# Nanobody substitutions against a bacterial glyoxalase-like domain protein

The target was a bacterial glyoxalase-like domain protein.

Target sequence: MKHLANWIEIPVINLDRAIEFYSKILGVEFHRMEIGPIKYAIFPSDDSFNCGALVQGESYSPSDNGIIVYLDGGEDLDKILQKVETADGQIVMKKTFLSSEAGYIGFFIDTEGNRVGLQNP

Starting nanobody (VHH) sequence: EVQLQASGGGLVQAGGSLRLSCAASRSLLEFQLHGWYRQAPGKQRELVASITNDGSTKYPDSVKGRFAISRDNAENTVYLQMNSLKPEDTAVYYCNTFGPGRGLFWGQGTQVTVSS

A model of the two together, with the target as the first chain:
């Protein structure tokens, strides 16, 4: 197993609202797809890695407990966290040093109610 | 990983027809949705046609009735039949394939030019 995860889905209640939030804090554009009643917004990826989507549909329920995904904090996860509140999210852990190996982490609640991590190794 | 090879573009007179092909390096059945998109200079890439594994299709009004998407699972190829072509159909055409759990993959573009 080279990677722990092959594909990650972040459940959302309102796809347009979630796209607006994640576009603002990450500075990215999403590609939209629909399969039947399920709506996807695909995170951008480089040529070597497809990572996941925001997904709206039956059985896709946001939660602030359970599994936590840590998104790539880019050069400095504080640049992302600074945008969270103006994008209508909530910071729940400011940039925090863990160790020289793990680097920095932080947590926020997105507009859908998911608790999501950020990490700079 | 899947590689998509789009081909069949070219120069055609208005009113003419072209058929584009998108050959996949893996079985089409590993994915759930296949599509054709186009991008004219200075414009956003837009959906032209899509087809699911169960054969359901979608088309924007701008091409409905003129374009038809189909697939051949034995040849791992998705087709776009373009009829009654207009100068505004001029664009680079891209195919893609998508599956939850697999990802979204794009082919290289093929140029379609419709002269008046």
């Amino acid at each position: 197993m080279k990677h722990l995860a092959n594909w990650i889905e972040i459940p959302v209640i309102n796809l347009d609202r979630a796209i607006e939030f994640y576009s603002k804090i990450l500075g990215v554009e999403f590609h939209r797809m629909e399969i039947g009643p399920i709506k996807y917004a695909i995170f951008p990826s480089d040529d070597s890695f497809n990572c996941g989507a925001l997904v709206q549909g039956e059985s896709y329920s946001p939660s602030d407990n359970g599994i936590i995904v840590y998104l790539d904090g880019g050069e400095d996860l504080d640049k992302i966290l600074q945008k969270v509140e103006t994008a209508d999210g909530q910071i729940v852990m400011k940039k925090t040093f863990l160790s020289s190996e793990a680097g920095y982490i932080g947590f926020f609640i997105d507009t859908e109610g998911n608790r999501v991590g950020l990490q700079n190794p | 990983e899947v590689q998509l090879q789009a081909s069949g573009g070219g120069l055609v007179q208005a009113g003419g027809s072209l058929r584009l092909s998108c050959a996949a390096s893996r079985s089409l059945l590993e994915f759930q949705l296949h599509g054709w998109y186009r991008q004219a200079p200075g414009k956003q890439r837009e959906l032209v046609a899509s087809i699911t594994n169960d054969g359901s299709t979608k088309y924007p009004d701008s091409v409905k009735g003129r374009f038809a998407i189909s697939r051949d699972n034995a040849e791992n190829t998705v087709y776009l039949q373009m009829n009654s072509l207009k100068p505004e159909d001029t664009a680079v055409y891209y195919c893609n394939t998508f599956g939850p759990g697999r990802g979204l993959f794009w082919g290289q573009g093929t140029q379609v030019t419709v002269s008046s």

All structures and effects on binding were computed, and none was tested experimentally.

## Candidate 1: Q32M+L33Y+L104V

In the starting binder, the initial reference, CDR1 residue Q32 grazed target I35 and L33 lay against target M33 and I35. In CDR3, L104 contacted target H31, M33 and I42 and made a backbone hydrogen bond to N50.

Q32M+L33Y+L104V was a predicted loss for binding, so the reference stayed. The candidate could not be placed reliably on the target, leaving the cause unresolved.

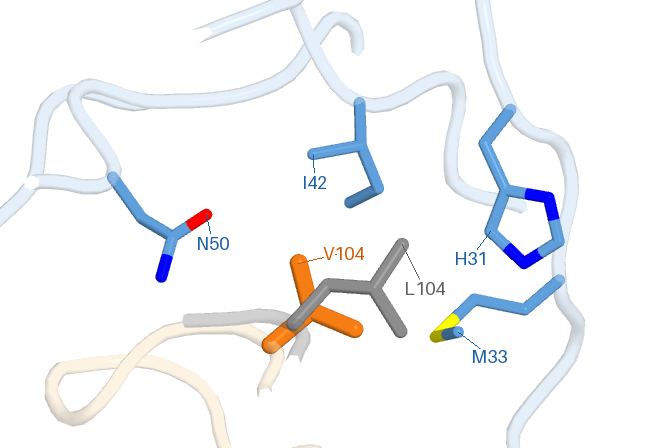
Binder L104V, with the old side chain gray, the new one orange, and target H31, M33, I42 and N50 blue. In every panel, a dashed line is a polar contact in that particular model; the discussion ignores those that don't recur across predictions.

## Candidate 2: Q32Y+L33N+N96I+P100N

Besides the same CDR1 pair, this candidate changed CDR3 residues N96, which brushed target H31 and M33, and P100, which rested on target I35 and Y40.

Our calculations indicated that the set strongly disfavored complex formation. No dependable binding geometry emerged. Polar asparagines at binder positions 33 and 100 may have been poor partners for this largely hydrophobic surface.

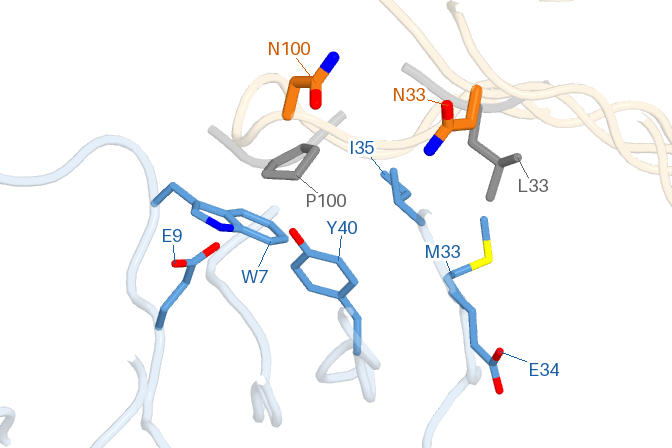
Binder P100N and L33N, laid onto the earlier design's pose, with target W7, M33, I35 and Y40.

## Candidate 3: N96S+G103M+F105H

These CDR3 residues made only glancing contacts: N96 with target H31 and M33, G103 with target W7 and N50, and F105 with target N50.

Once the binder took on these substitutions, its predicted engagement was severely impaired. Its placement became uncertain, suggesting that lightly contacting residues could still matter, perhaps by shaping the loop.

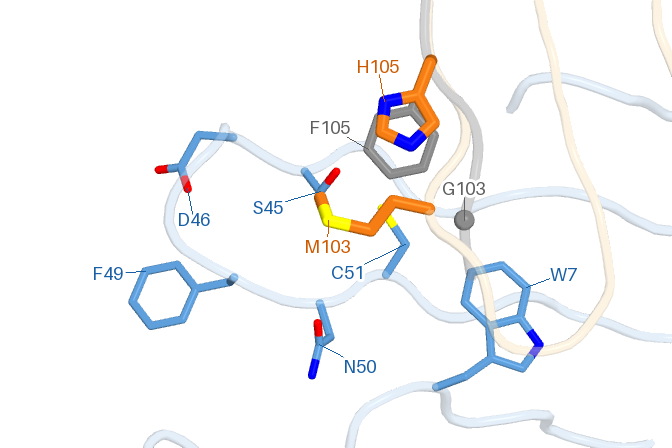
Binder G103M and F105H with target W7, F49 and N50.

## Candidate 4: L33Y+L104V+F105W

Binder L33 had rested on target M33 and I35, and binder L104 on target H31, M33 and I42. Neighboring F105 had only skimmed target N50.

With L33Y+L104V+F105W, the modeled binder appeared to bind more tightly, and it became the reference. Its Y33 kept the leucine's partners and added target E34. The smaller V104 gave up target H31 but retained M33, I42 and the backbone hydrogen bond to N50, while binder W105 made no lasting contact. Framework Y37 exchanged its contact with target H31 for a hydrogen bond to the backbone of target R32.

Tyrosine's broader reach along the target strand plausibly helped, although no substitution was isolated here.

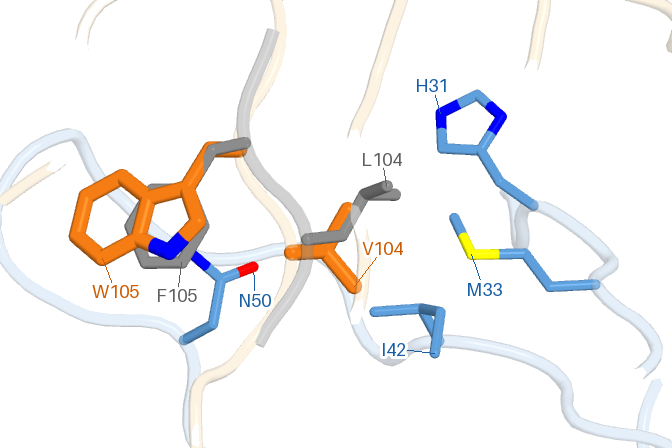
Binder L104V and F105W with target H31, M33, I42 and N50.

## Candidate 5: Q32L+Y33N+K58N+G103L

In the new reference, Y33 covered target M33, E34 and I35, and CDR2 residue K58 formed a salt bridge with target E34. Binder Q32 grazed target I35, and binder G103 grazed target W7 and N50.

The combination was a large predicted loss for binding and gave no trustworthy complex. Removing both the aromatic ring and the positive charge beside target E34 may have contributed.

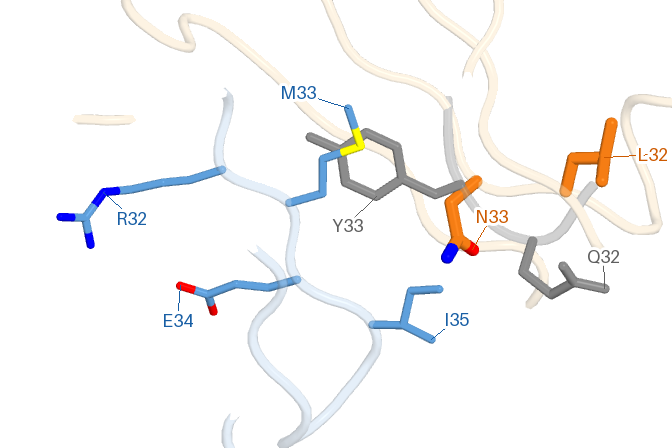
Binder Y33N and Q32L, laid onto the earlier design's pose, with target R32, M33, E34 and I35.

## Candidate 6: Q32L+Y33L+G101F+V104E

Binder Q32 and Y33, both adjoining target I35, changed again. In CDR3, G101 had lightly touched target N6 and W7, and V104 had sat against target M33 and I42.

The calculations indicated that these substitutions strongly disfavored association, and the new contacts could not be established. Placing a charged glutamate against nonpolar side chains was one probable cost.

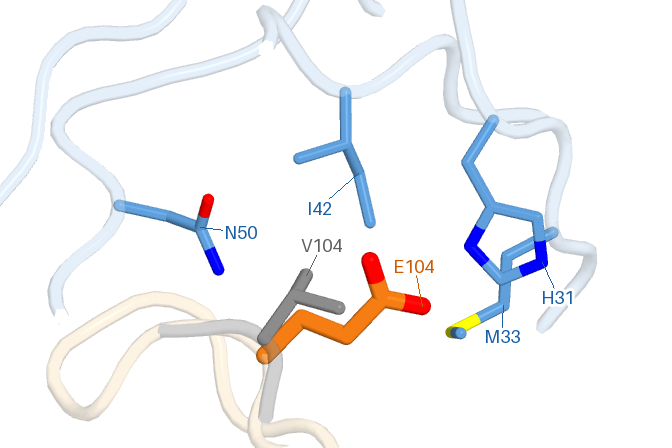
Binder V104E with target H31, M33, I42 and N50.

## Candidate 7: Y33I

This substitution replaced only the binder tyrosine that spanned target M33, E34 and I35.

With isoleucine there, engagement was predicted to be impaired. Binder I33 held target M33 and I35 but missed E34. Framework Y37 lost its hydrogen bond to target R32 and returned to H31, and binder V104 lost target M33. Because the starting leucine had also missed E34, the longer aromatic side chain seemed to seat the binder better than a branched aliphatic one.

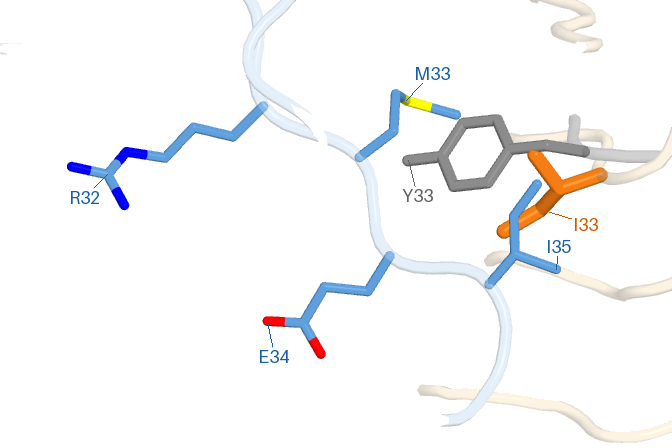
Binder Y33I with target R32, M33, E34 and I35.

## Candidate 8: T52Y

Binder T52, in CDR2, lay against target I35.

With T52Y, the binder appeared to bind less tightly in the model. The tyrosine hydrogen-bonded to the backbone of target E34 but gave up the I35 contact. Binder Y33 also lost target E34 and I35, and binder Y37 lost its bond to target R32. The bulky ring probably gained its hydrogen bond at the expense of its neighbors' fit.

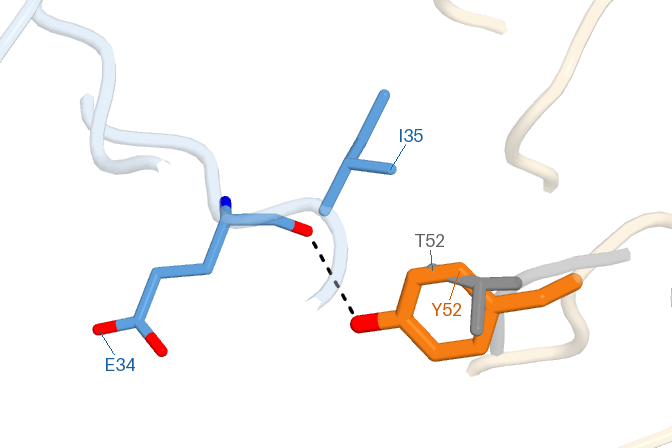
Binder T52Y with target E34 and I35.

## Candidate 9: Q32M

Binder Q32, in marginal contact with target I35, was now changed alone.

Q32M was a computed loss for binding. Methionine settled against target I35, as suits a nonpolar side chain, but binder Y33 lost target E34 and binder P100 lost target I35. The local gain apparently did not repay the disturbance nearby.

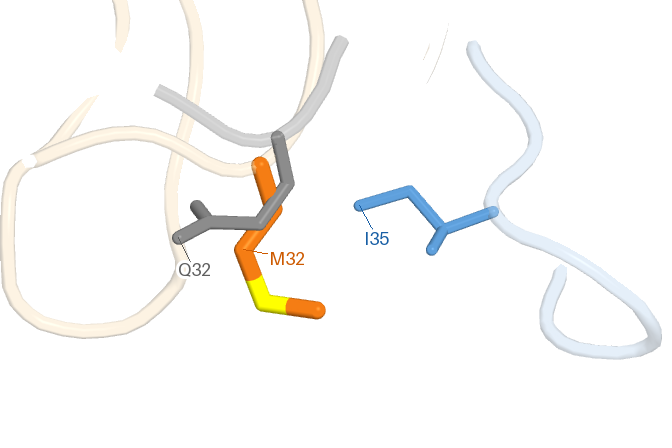
Binder Q32M with target I35.

## Candidate 10: G101F

Binder G101 had only fringe contact with target loop residues N6 and W7.

Our calculations indicated that G101F disfavored complex formation. Yet the phenylalanine lay against target W7, and framework R45 gained a backbone hydrogen bond to target E29. These added contacts did not explain the result.

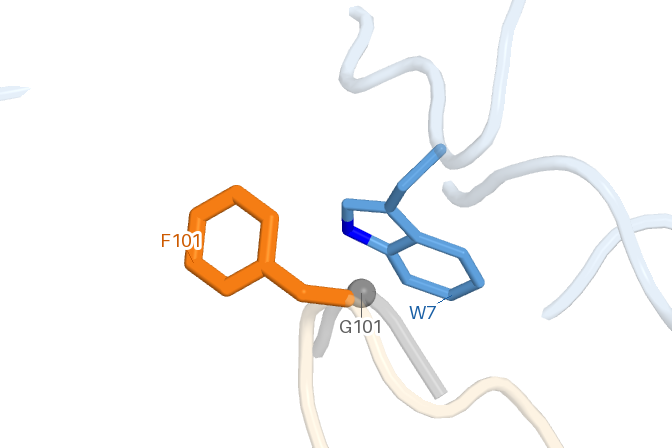
Binder G101F with target W7.

## Candidate 11: G103V

The nearby CDR3 glycine, G103, just reached target W7 and N50.

When the binder took on G103V, its expected engagement was severely impaired, and no reliable bound arrangement was found. This position may have lacked room for a side chain or required a backbone shape accessible mainly to glycine. Either would fit the earlier combinations containing G103M and G103L.

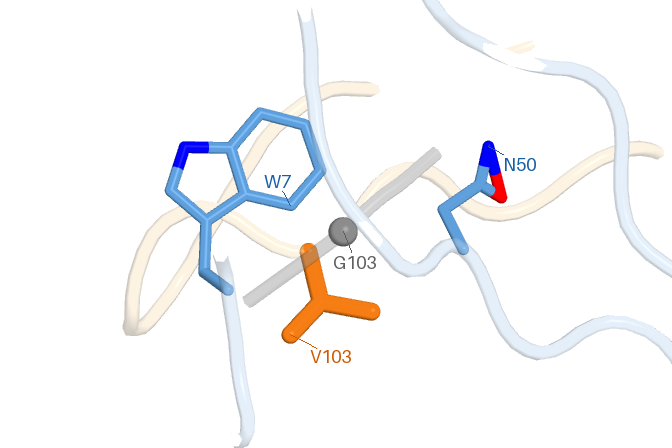
Binder G103V with target W7 and N50.

## Candidate 12: G101H

Histidine replaced the binder glycine that skirted target N6 and W7.

With G101H, the modeled binder appeared to hold the target less tightly. Histidine only grazed target W7, although binder P100 gained a backbone hydrogen bond to that residue. Since phenylalanine had also been unfavorable, glycine's flexibility may have been worth more here than extra contact.

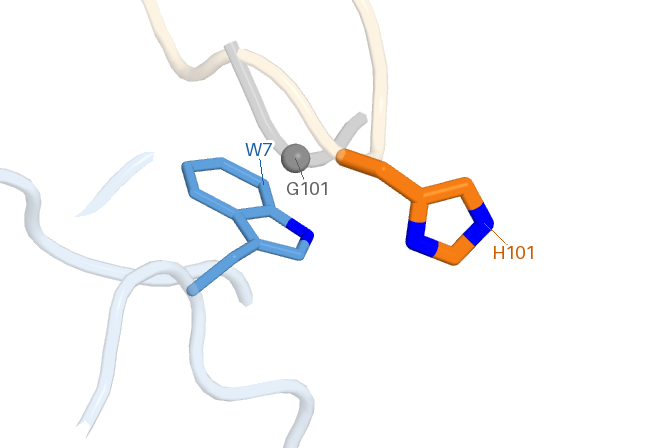
Binder G101H with target W7.

## Candidate 13: G101A+G103D+V104I

Both binder glycines bordering target W7 changed, together with binder V104, which contacted target M33 and I42.

The set was a large predicted loss for binding, and candidate 4 remained the reference. The complex was too uncertain to interpret. Losing G103 was a plausible cause, given G103V, but its effect could not be separated from the others.

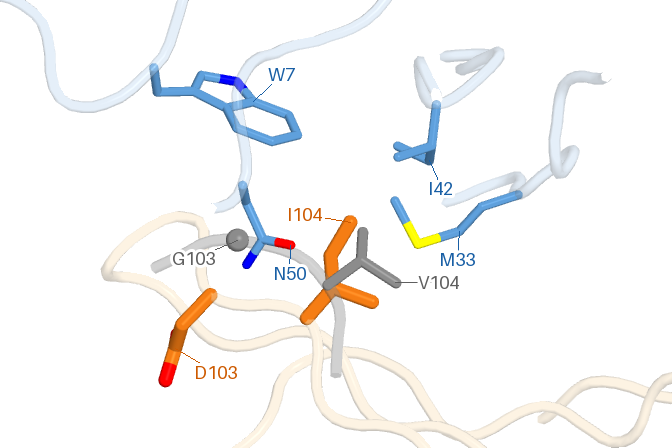
Binder V104I and G103D with target W7, M33, I42 and N50.

## Candidate 14: Q32M+H34N+G99S+R102K

Binder Q32 brushed target I35, whereas H34 in CDR1 and G99 and R102 in CDR3 had no persistent target contact.

Our calculations indicated that this combination favored complex formation, and it was carried forward as the reference. Binder M32 rested on target I35, while the other new residues still made no stable contact. Unlike with Q32M alone, binder Y33 kept target E34 and binder P100 kept target I35. The accompanying substitutions may have adjusted the loops to accommodate methionine, though their individual roles remained unknown.

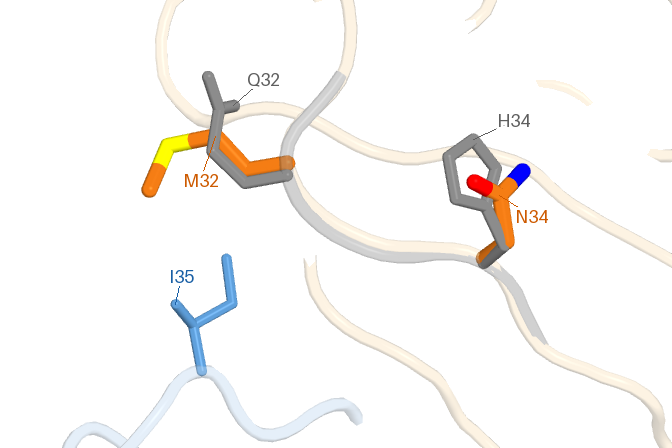
Binder Q32M and H34N with target I35.

## Candidate 15: N96T

Binder N96, at the base of CDR3, scarcely reached target M33.

After the binder took on N96T, its predicted engagement was enhanced, making this the new reference. Threonine fitted against target M33, as framework Y37 and W106 now did too, and binder V104 gained target W7. Threonine's methyl group probably suited the methionine better than a polar amide, letting the surrounding hydrophobic residues close in.

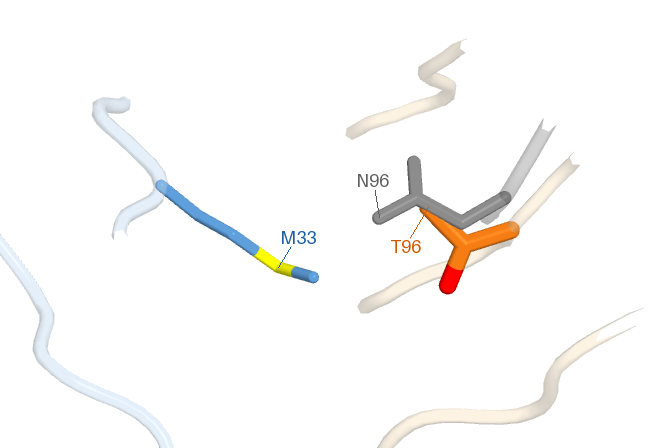
Binder N96T with target M33.

## Candidate 16: M32L+Y33L+G101P+V104E

Binder M32 contacted target I35, and binder Y33 spanned target M33 through I35. In CDR3, G101 skimmed target N6 and W7, while V104 nestled among target W7, M33 and I42.

With these substitutions, the binder appeared to bind far less tightly in the calculations and had no credible placement. As in candidate 6, the tyrosine and a glycine were removed and a charge entered a hydrophobic site, any of which could have hurt.

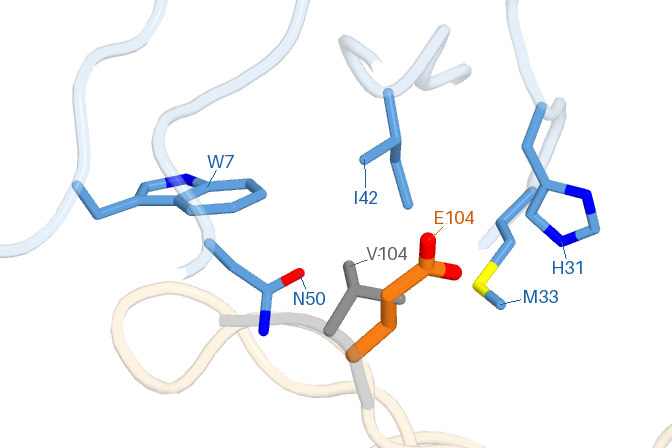
Binder V104E with target W7, H31, M33, I42 and N50.

## Candidate 17: Y33D+P100A+G101M

Binder Y33 lay along target M33, E34 and I35. In CDR3, P100 met target I35 and Y40, and G101 bordered target N6 and W7.

The combination was a large computed loss for binding, with no well-defined complex. Aspartate may have been repelled by target E34, while alanine would have offered less surface and rigidity than proline.

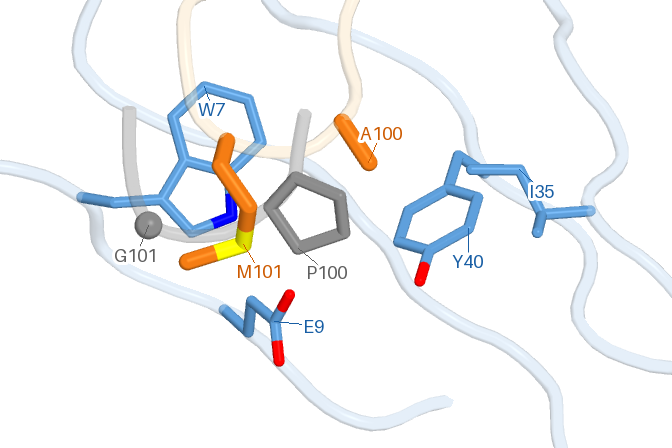
Binder P100A and G101M with target W7, E9, I35 and Y40.

## Candidate 18: Y33R+F98I+K102R

Binder F98 sat amid target W7, M33, I35, Y40 and I42. Binder Y33 covered target M33 through I35, and binder K102 had no consistent partner.

Our calculations indicated that the set strongly disfavored complex formation, so the reference stood. No new contacts could be assigned. Isoleucine probably could not fill the phenylalanine's space, although the simultaneous loss of Y33 prevented a firm attribution.

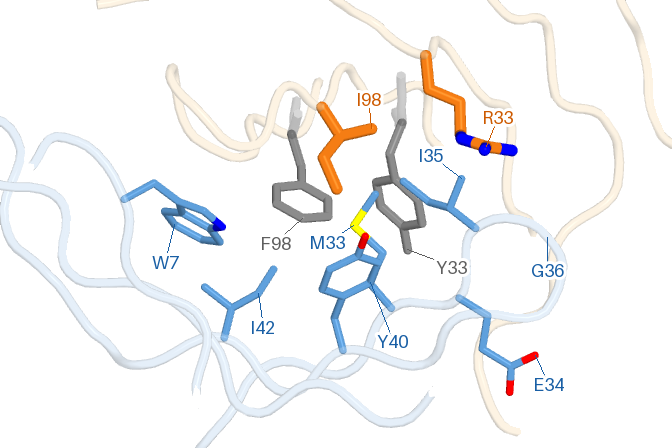
Binder F98I and Y33R with target W7, M33, E34, I35, Y40 and I42.

## The resulting design

Candidate 15 was the best overall, carrying Q32M+L33Y+H34N+N96T+G99S+R102K+L104V+F105W. It was predicted to bind far better than the starting nanobody, with moderate confidence in the modeled interface.

Final sequence: EVQLQASGGGLVQAGGSLRLSCAASRSLLEFMYNGWYRQAPGKQRELVASITNDGSTKYPDSVKGRFAISRDNAENTVYLQMNSLKPEDTAVYYCTTFSPGKGVWWGQGTQVTVSS

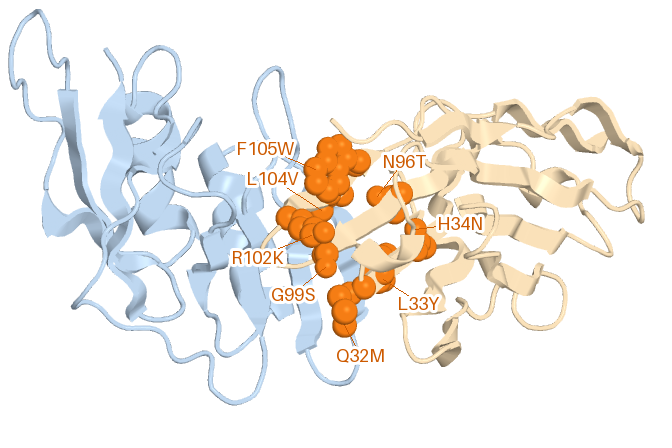
The whole final complex, with the target pale blue, the binder pale orange, and side chains that differ from the start as orange spheres.

## What this target wants from a binder

The predictions favored close, mostly nonpolar coverage of target M33, I35, Y40 and I42 on the strands, together with loop residue W7. The binder's aromatic F98 reached across this patch, flanked by compact T96, P100 and V104. Of these, only T96 was supported by a single substitution.

Along the target strand from R32 to I35, the favored binder had tyrosine at 33, a small threonine at 52, lysine at 58 to pair with target E34, and Y37 to hydrogen-bond to the target backbone. Methionine at binder position 32 was favored only alongside H34N+G99S+R102K. The framework completed the interface, with Q44 against target E29, R45 against target H31, and W106 against target H31 and M33.

The predictions also favored keeping the binder's glycines at 101 and especially 103. They argued against isoleucine at 33 and a bulky ring at 52 and, on evidence from combinations only, against a negative charge at 104, small polar or charged residues at 33, and replacing F98 or P100. New contacts were generally favored only where the neighboring packing and the loop glycines were preserved.